Client: How does an antibody hold a site that mixes acidic side chains with aromatic rings and polar groups? My target is a SET domain-containing protein-lysine N-methyltransferase from Cyanobacteriota, possibly just one domain.

The target sequence: MTCTNLLAIESIAIKGRGVVTTKAIAANTVLEIAPVASFPSTERKIIDTTQIAKYYFVQPEAYQCNHEVDGYFVFGLASLCNHDSTPNSKVEWVTDEIGLWSHLTSIKDIASGEEVTLYYTNIDEYDFS

The starting Fv: VH: QVQLQESGPGLVKPSETLSLTCTVSGFSIGYYYWHWVRQAPGKGLEWLGVINIVVPPFYNTPFTSRLTISVDTSKNQFSLKLSSVTAADTAVYYCARRKKGALDHWGQGTLVTVSS VL: EIVLTQSPDFQSVTPKEKVTITCRASQSVDDDLHWYQQKPDQSPKLLIKHATTLQSGIPSRFSGSGSGTDFTLTINSLEAEDAATYYCQQSRGSSMTFGQGTKLEIK

This is the structural model for those sequences.
């Protein structure tokens, strides 16, 4: 199902839902800008007991240091992208006068219909079921 | 099953560089955070640092000037280099996998002796 | 840096008795406190994660309790094979730290 001009949601074998491009995408292309709701590290413990735990992001530097690891819900298709150890995209965080935004950006060329993948900062918190 | 195995020279001369490699089998190295921990003979555990295939390594403060941790995804390995070693660096060196803050898998450890 | 202080440093105990080991953190670590067992000439083994959760494959005689700054590892009905050094470790701070260890011997 096409969700935007550049992105669609599809069933990806074994993985469940995933995000694919609707056309060929050059590296360094912004695929999506979406609003973000953040929550403090203390609330992660509560959210981690729920079914929505797998849809939020954490910031790389905080997670690497394991210190003040806040959570970030992206209200966009980035939250449905699957993990890959050699991803073709990344999420960048941008704050302006309105609030916090996520920029889903390609980091290499992506063929038409190819899955958009991210490296999950908190990949070690996922169970592979 | 996840298995970690340290390898490298067991004897290193003072002022030289200690170099170790941890080989990971049973899992892709891209799914976790990877740690080095050491234990001097008869002493407790000392954390050295952490690496991930995307996020740059983070080192325990006393080691920031001497320690390099790197990852080789093609070999499913990560490595440690500790420069300018002294007798105080004699220890058993462990690699370990981090999951949600806990180190749930450890290598068997390798003794590195720093001696003339 | 978060300092973890274990008590006691050493304990000699009789088989089948209950053993408690404590770990006190210099500042709150919430439940980000983990326990390891290390037998002589072996690598550490994770026993308890997040203060209270028993790691898969660990006997049910081991249990953990506490939150914040004060934590306890309990061994109900000690077995001879439990002779080892026990470490707590916190993952709340930016640097991991370990307690100094508690050596447990069987009388």
């Amino acid at each position: 199902m096409t969700c935007t001009n550049l992105l669609a949601i599809e069933s990806i074998a074994i993985k469940g839902r995933g995000v694919v491009t609707t056309k060929a995408i050059a590296a360094n292309t912004v695929l999506e800008i979406a609003p973000v709701a953040s929550f403090p590290s203390t609330e992660r413990k509560i959210i981690d007991t729920t079914q929505i735990a797998k849809y939020y992001f954490v910031q790389p530097e905080a997670y690497q240091c394991n210190h003040e690891v806040d959570g970030y819900f992206v209200f966009g298709l980035a939250s449905l992208c699957n993990h890959d150890s050699t991803p073709n995209s990344k999420v960048e965080w941008v704050t302006d006068e309105i609030g916090l935004w996520s920029h889903l950006t390609s980091i290499k060329d992506i063929a038409s219909g190819e899955e958009v993948t991210l490296y999950y900062t908190n990949i070690d918190e996922y169970d592979f079921s | 099953q996840v298995q970690l195995q340290e390898s490298g020279p067991g004897l290193v001369k003072p002022s030289e560089t200690l170099s170790l490699t941890c080989t990971v089998s049973g899992f892709s190295i891209g799914y976790y955070y990877w740690h080095w921990v050491r234990q001097a003979p008869g002493k407790g555990l000392e954390w050295l640092g952490v690496i991930n295939i995307v996020v740059p390594p983070f080192y325990n403060t006393p080691f920031t000037s001497r320690l390099t941790i790197s990852v080789d995804t093609s070999k499913n390995q990560f490595s440690l280099k500790l420069s300018s070693v002294t007798a105080a660096d004699t220890a058993v060196y462990y690699c370990a996998r981090r999951k949600k803050g806990a180190l749930d898998h450890w290598g068997q450890g390798t003794l590195v002796t720093v001696s003339s | 840096e978060i300092v973890l202080t274990q008590s006691p440093d050493f304990q000699s105990v009789t088989p089948k008795e209950k053993v408690t080991i404590t770990c006190r953190a210099s500042q709150s670590v919430d439940d980000d406190l983990h326990w390891y067992q290390q037998k002589p000439d072996q690598s550490p083994k994770l026993l308890i994660k997040h203060a209270t959760t028993l790691q898969s494959g660990i006997p049910s005689r081991f249990s953990g309790s506490g939150s914040g700054t004060d934590f306890t590892l309990t061994i109900n009905s000690l077995e001879a094979e439990d002779a080892a050094t026990y470490y707590c470790q916190q993952s709340r701070g930016s640097s991991m730290t370990f307690g100094q260890g508690t050596k447990l011997e069987i009388k």

Consultant: It has to fit those rings while making up for the water it strips from polar groups. All structures and outcomes here come from a computer model, and none is measured in a lab. Numbering is sequential along each chain. Antibody residues are marked heavy or light, and the rest are the target's.

Client: What does heavy Y31N do? That CDR-H1 tyrosine rests against the target's H83, I123 and F128.

Consultant: It brings a predicted gain and becomes the running best. The asparagine hydrogen-bonds to H83, and heavy Y33, R98 and K100 make new contacts with D124, though heavy F27 leaves F128. A smaller residue may let the neighbouring loops settle better.

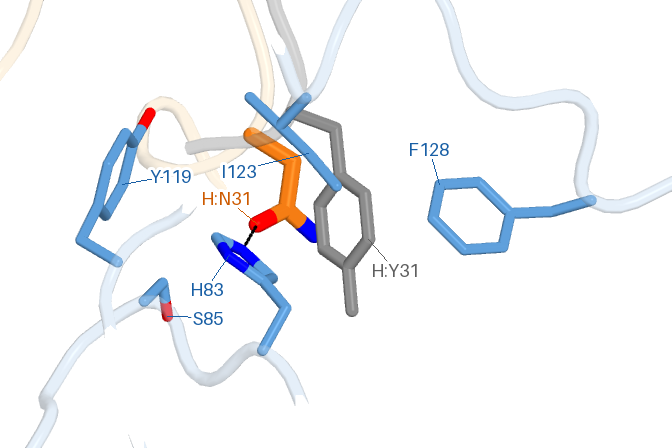
Heavy Y31N, with the old side chain gray, the new one orange, and target residues including H83, I123 and F128 blue. Here and below, any dashes link polar atoms that lie close in one sampled model; a bond that most other predictions lack is treated as absent in the text.

Client: And heavy P56V, in CDR-H2? The proline's backbone hydrogen-bonds to Q64.

Consultant: The predicted loss is large. Valine keeps that bond, so the contacts don't explain it. Perhaps proline's rigid ring holds the loop in shape.

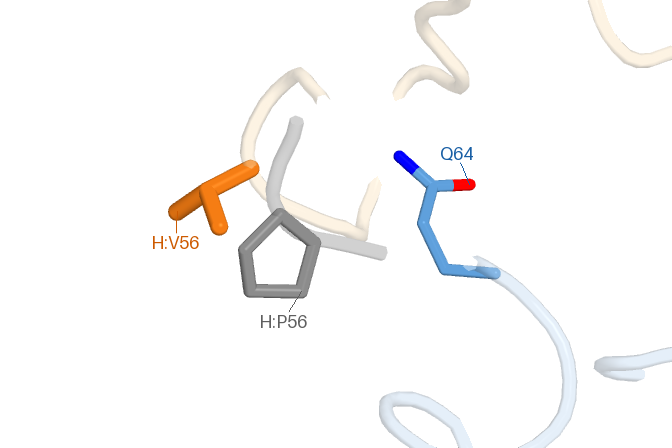
Heavy P56V beside the target's Q64.

Client: Heavy Y32 only grazes Y119 in the running best. What about heavy Y32L?

Consultant: That mutant suffers a large predicted loss and cannot be placed reliably on the target. The ring may support CDR-H1 itself, a role its slight target contact would not reveal.

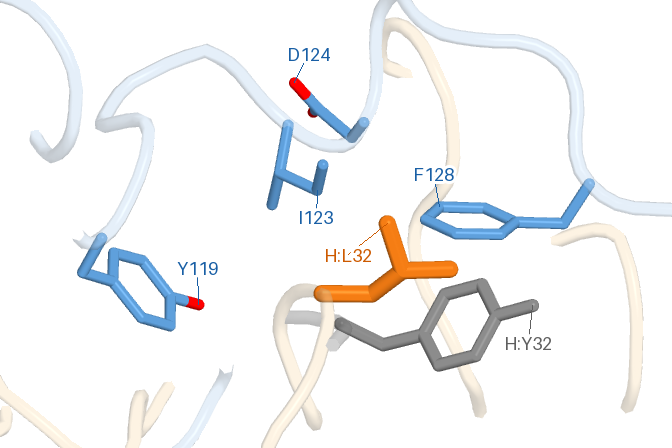
Heavy Y32L with the target's Y119, I123, D124 and F128.

Client: In CDR-H3, heavy K100 bonds backbone to backbone with D124, lies against E125 and forms a salt bridge with D127. How does heavy K100S fare?

Consultant: The prediction is about level, so lysine stays. Serine gives up the salt bridge but still hydrogen-bonds to D124, while heavy K99 gains bonds to the backbones of D124 and Y126. These may compensate.

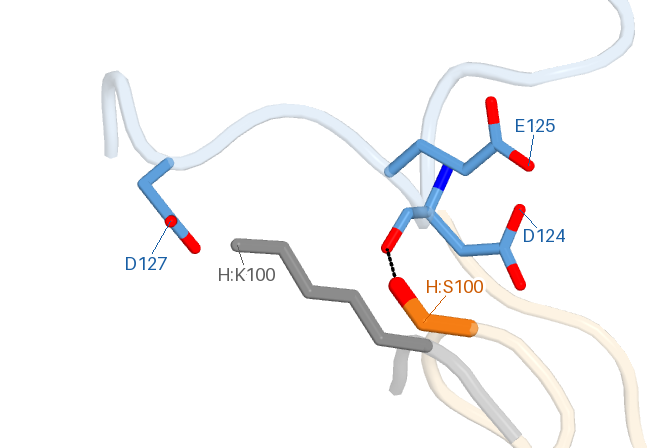
Heavy K100S near the target's D124, E125 and D127.

Client: Suppose heavy N31, with its hydrogen bond to H83, is changed again, as heavy N31P?

Consultant: Neither a gain nor a loss is predicted, and asparagine is kept. Proline leans on I123 and lacks the H83 bond. That suggests shedding tyrosine's bulk matters more here than making that particular bond.

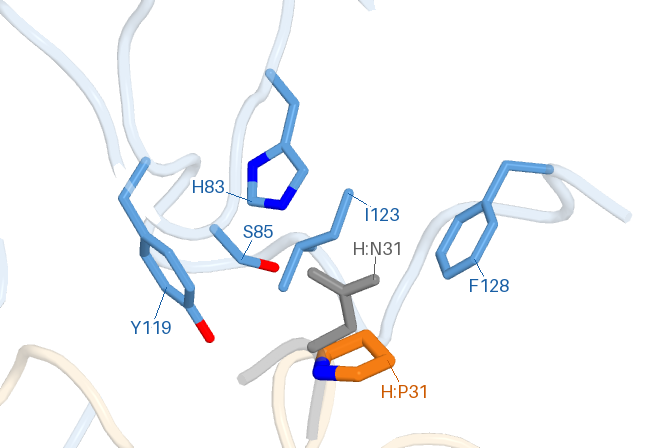
Heavy N31P among the target's H83, I123 and F128.

Client: Heavy R98, in CDR-H3, forms a salt bridge with D124. What happens with heavy R98Y?

Consultant: A large predicted loss follows, with no dependable binding pose. Tyrosine removes a positive charge beside an acid and puts a stiff ring in place of a flexible chain. Either could be responsible.

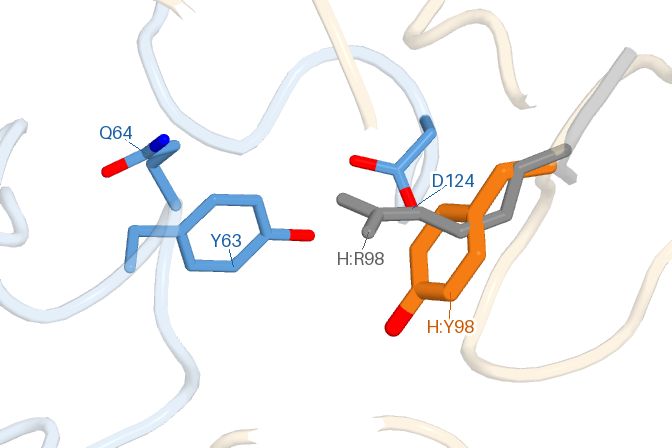
Heavy R98Y with the target's Y63, Q64 and D124.

Client: How about heavy Y33L? This CDR-H1 tyrosine touches Y63, Q64 and D124 and hydrogen-bonds to the backbone of T121.

Consultant: It comes out as a large predicted loss, and the antibody's placement is uncertain. Leucine has neither the flat ring nor the hydroxyl, so it probably cannot link those parts of the site.

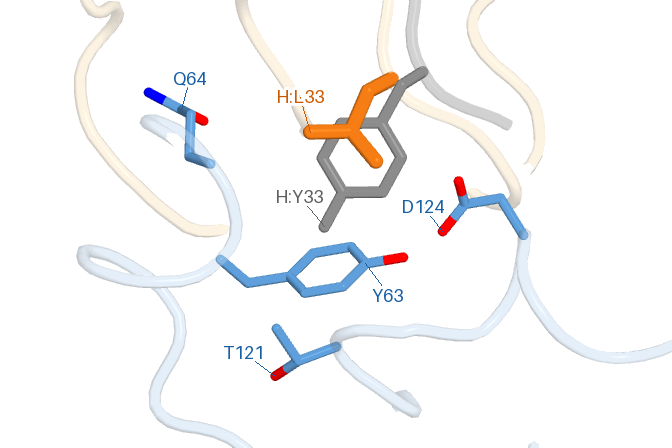
Heavy Y33L amid the target's Y63, Q64, T121 and D124.

Client: And heavy R98W, again replacing the arginine paired with D124?

Consultant: Tryptophan gives a large predicted loss, with no trustworthy pose to inspect. As with tyrosine, a bulky neutral ring seems ill-suited to this polar spot.

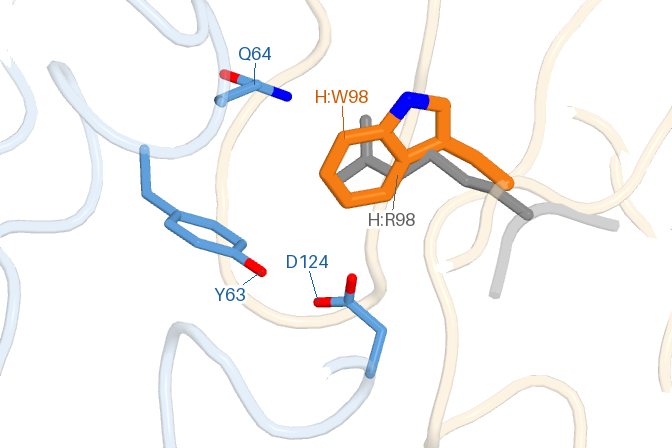
Heavy R98W beside the target's Y63, Q64 and D124.

Client: Heavy V55, in CDR-H2, nestles against P60 and Q64. What does heavy V55E do?

Consultant: That change is a predicted loss. Glutamate keeps the P60 contact but loses Q64, and heavy N52 lets go of Y119. A carboxylate is costly to shield from water, and accommodating it may shift the loop.

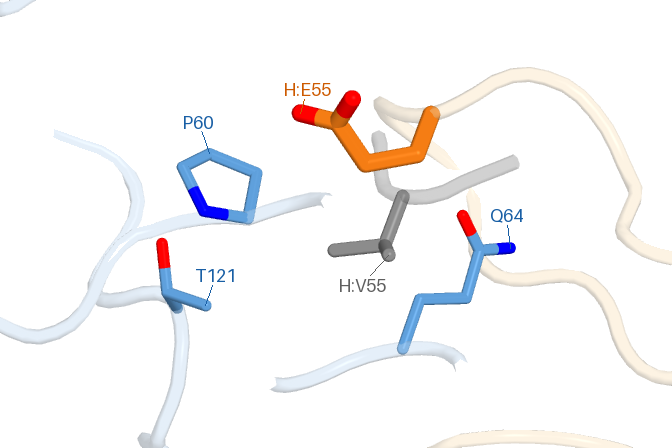
Heavy V55E with the target's P60, Q64 and T121.

Client: Next door, heavy V54 sits against Y119. What about heavy V54K?

Consultant: A loss is predicted, even though lysine still meets Y119 and also reaches P87. Touching more residues need not help, and a compact nonpolar side chain probably suits this surface better than a long charged one.

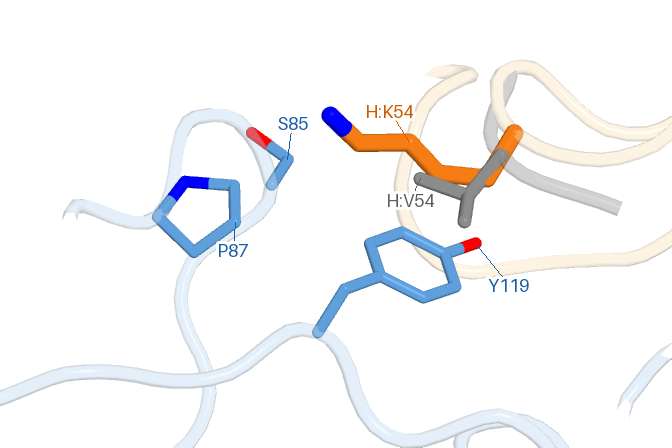
Heavy V54K near the target's S85, P87 and Y119.

Client: And heavy V54P, at that same contact with Y119?

Consultant: Here the predicted loss is large, and no convincing pose emerges. Proline is compact and nonpolar too, but it restricts the backbone and removes its amide hydrogen, which may distort CDR-H2.

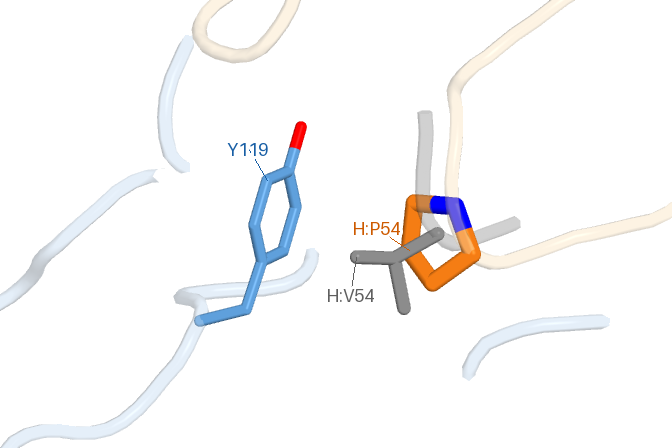
Heavy V54P beside the target's Y119.

Client: What if the arginine bridging to D124 becomes lysine, in heavy R98K?

Consultant: The prediction hardly moves, so arginine remains. Lysine only brushes Q64 and D124, so the direct salt bridge looks dispensable. Set against the two aromatic mutants, this suggests the position needs a flexible, positive side chain, though shape and charge aren't tested separately.

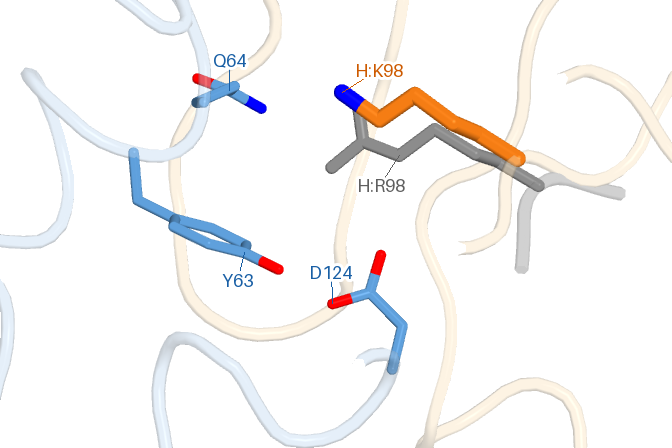
Heavy R98K with the target's Y63, Q64 and D124.

Client: In CDR-L3, light S94 rests on C65. How does light S94R compare?

Consultant: It yields a predicted gain and joins heavy Y31N in the running best. The arginine itself scarcely reaches C65, so its own contacts don't explain this. Heavy W47, in the framework, takes over C65 from heavy F58, heavy N31 meets I123, and heavy R98 bonds to the backbone of Q64, while light S91 and R92 lose their bonds to N66. The benefit may come from reseating the interface.

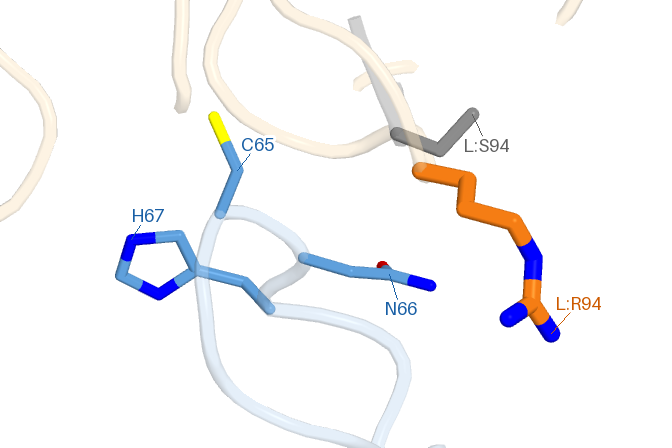
Light S94R near the target's C65, N66 and H67.

Client: Light R92 now lies against E68 and forms a salt bridge with it. What about light R92N?

Consultant: Against the running best, it is a predicted loss. Asparagine makes a backbone hydrogen bond to H67, but the E68 salt bridge disappears, as do those from heavy R98 to D124 and heavy K100 to D127. Poorer charge pairing is a likely cause.

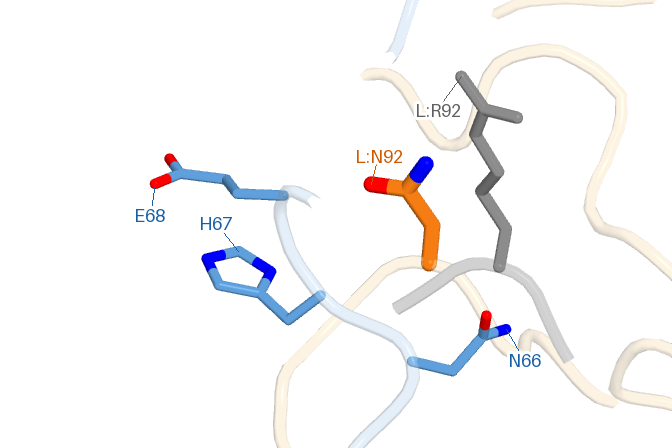
Light R92N with the target's N66, H67 and E68.

Client: Which design is best overall?

Consultant: Heavy Y31N + light S94R, a large predicted gain over the start, with moderate confidence in the modelled interface.

Its sequence: VH: QVQLQESGPGLVKPSETLSLTCTVSGFSIGNYYWHWVRQAPGKGLEWLGVINIVVPPFYNTPFTSRLTISVDTSKNQFSLKLSSVTAADTAVYYCARRKKGALDHWGQGTLVTVSS VL: EIVLTQSPDFQSVTPKEKVTITCRASQSVDDDLHWYQQKPDQSPKLLIKHATTLQSGIPSRFSGSGSGTDFTLTINSLEAEDAATYYCQQSRGRSMTFGQGTKLEIK

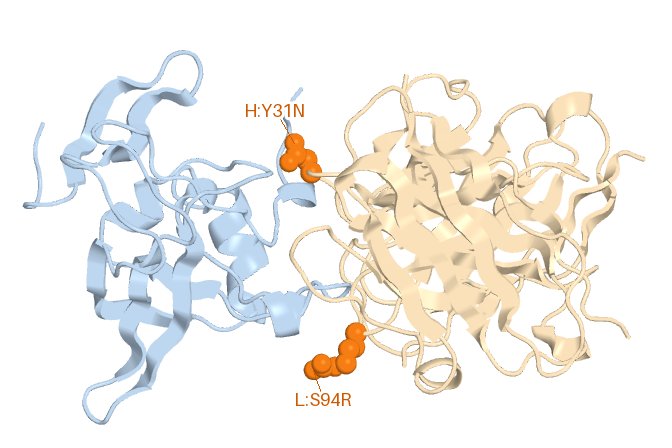
The whole final complex, target pale blue and binder pale orange, with side chains that differ from the start as orange spheres.

Client: So what does this target want from a binder?

Consultant: The predictions favor tyrosine at heavy 33, spanning Y63, Q64, T121 and D124, with another at heavy 32 and a smaller residue such as asparagine or proline at heavy 31. In CDR-H2 they favor valines at heavy 54 and 55, against Y119, P60 and Q64, and proline at heavy 56.

Positive side chains are preferred at heavy 98 near D124 and light 92 near E68. Arginine also beats serine at light 94, apparently indirectly, while heavy 100 accepts lysine or serine. The changes to avoid are aromatics at heavy 98, leucine at heavy 32 or 33, charges at heavy 54 or 55, and adding proline at heavy 54 or removing it at heavy 56.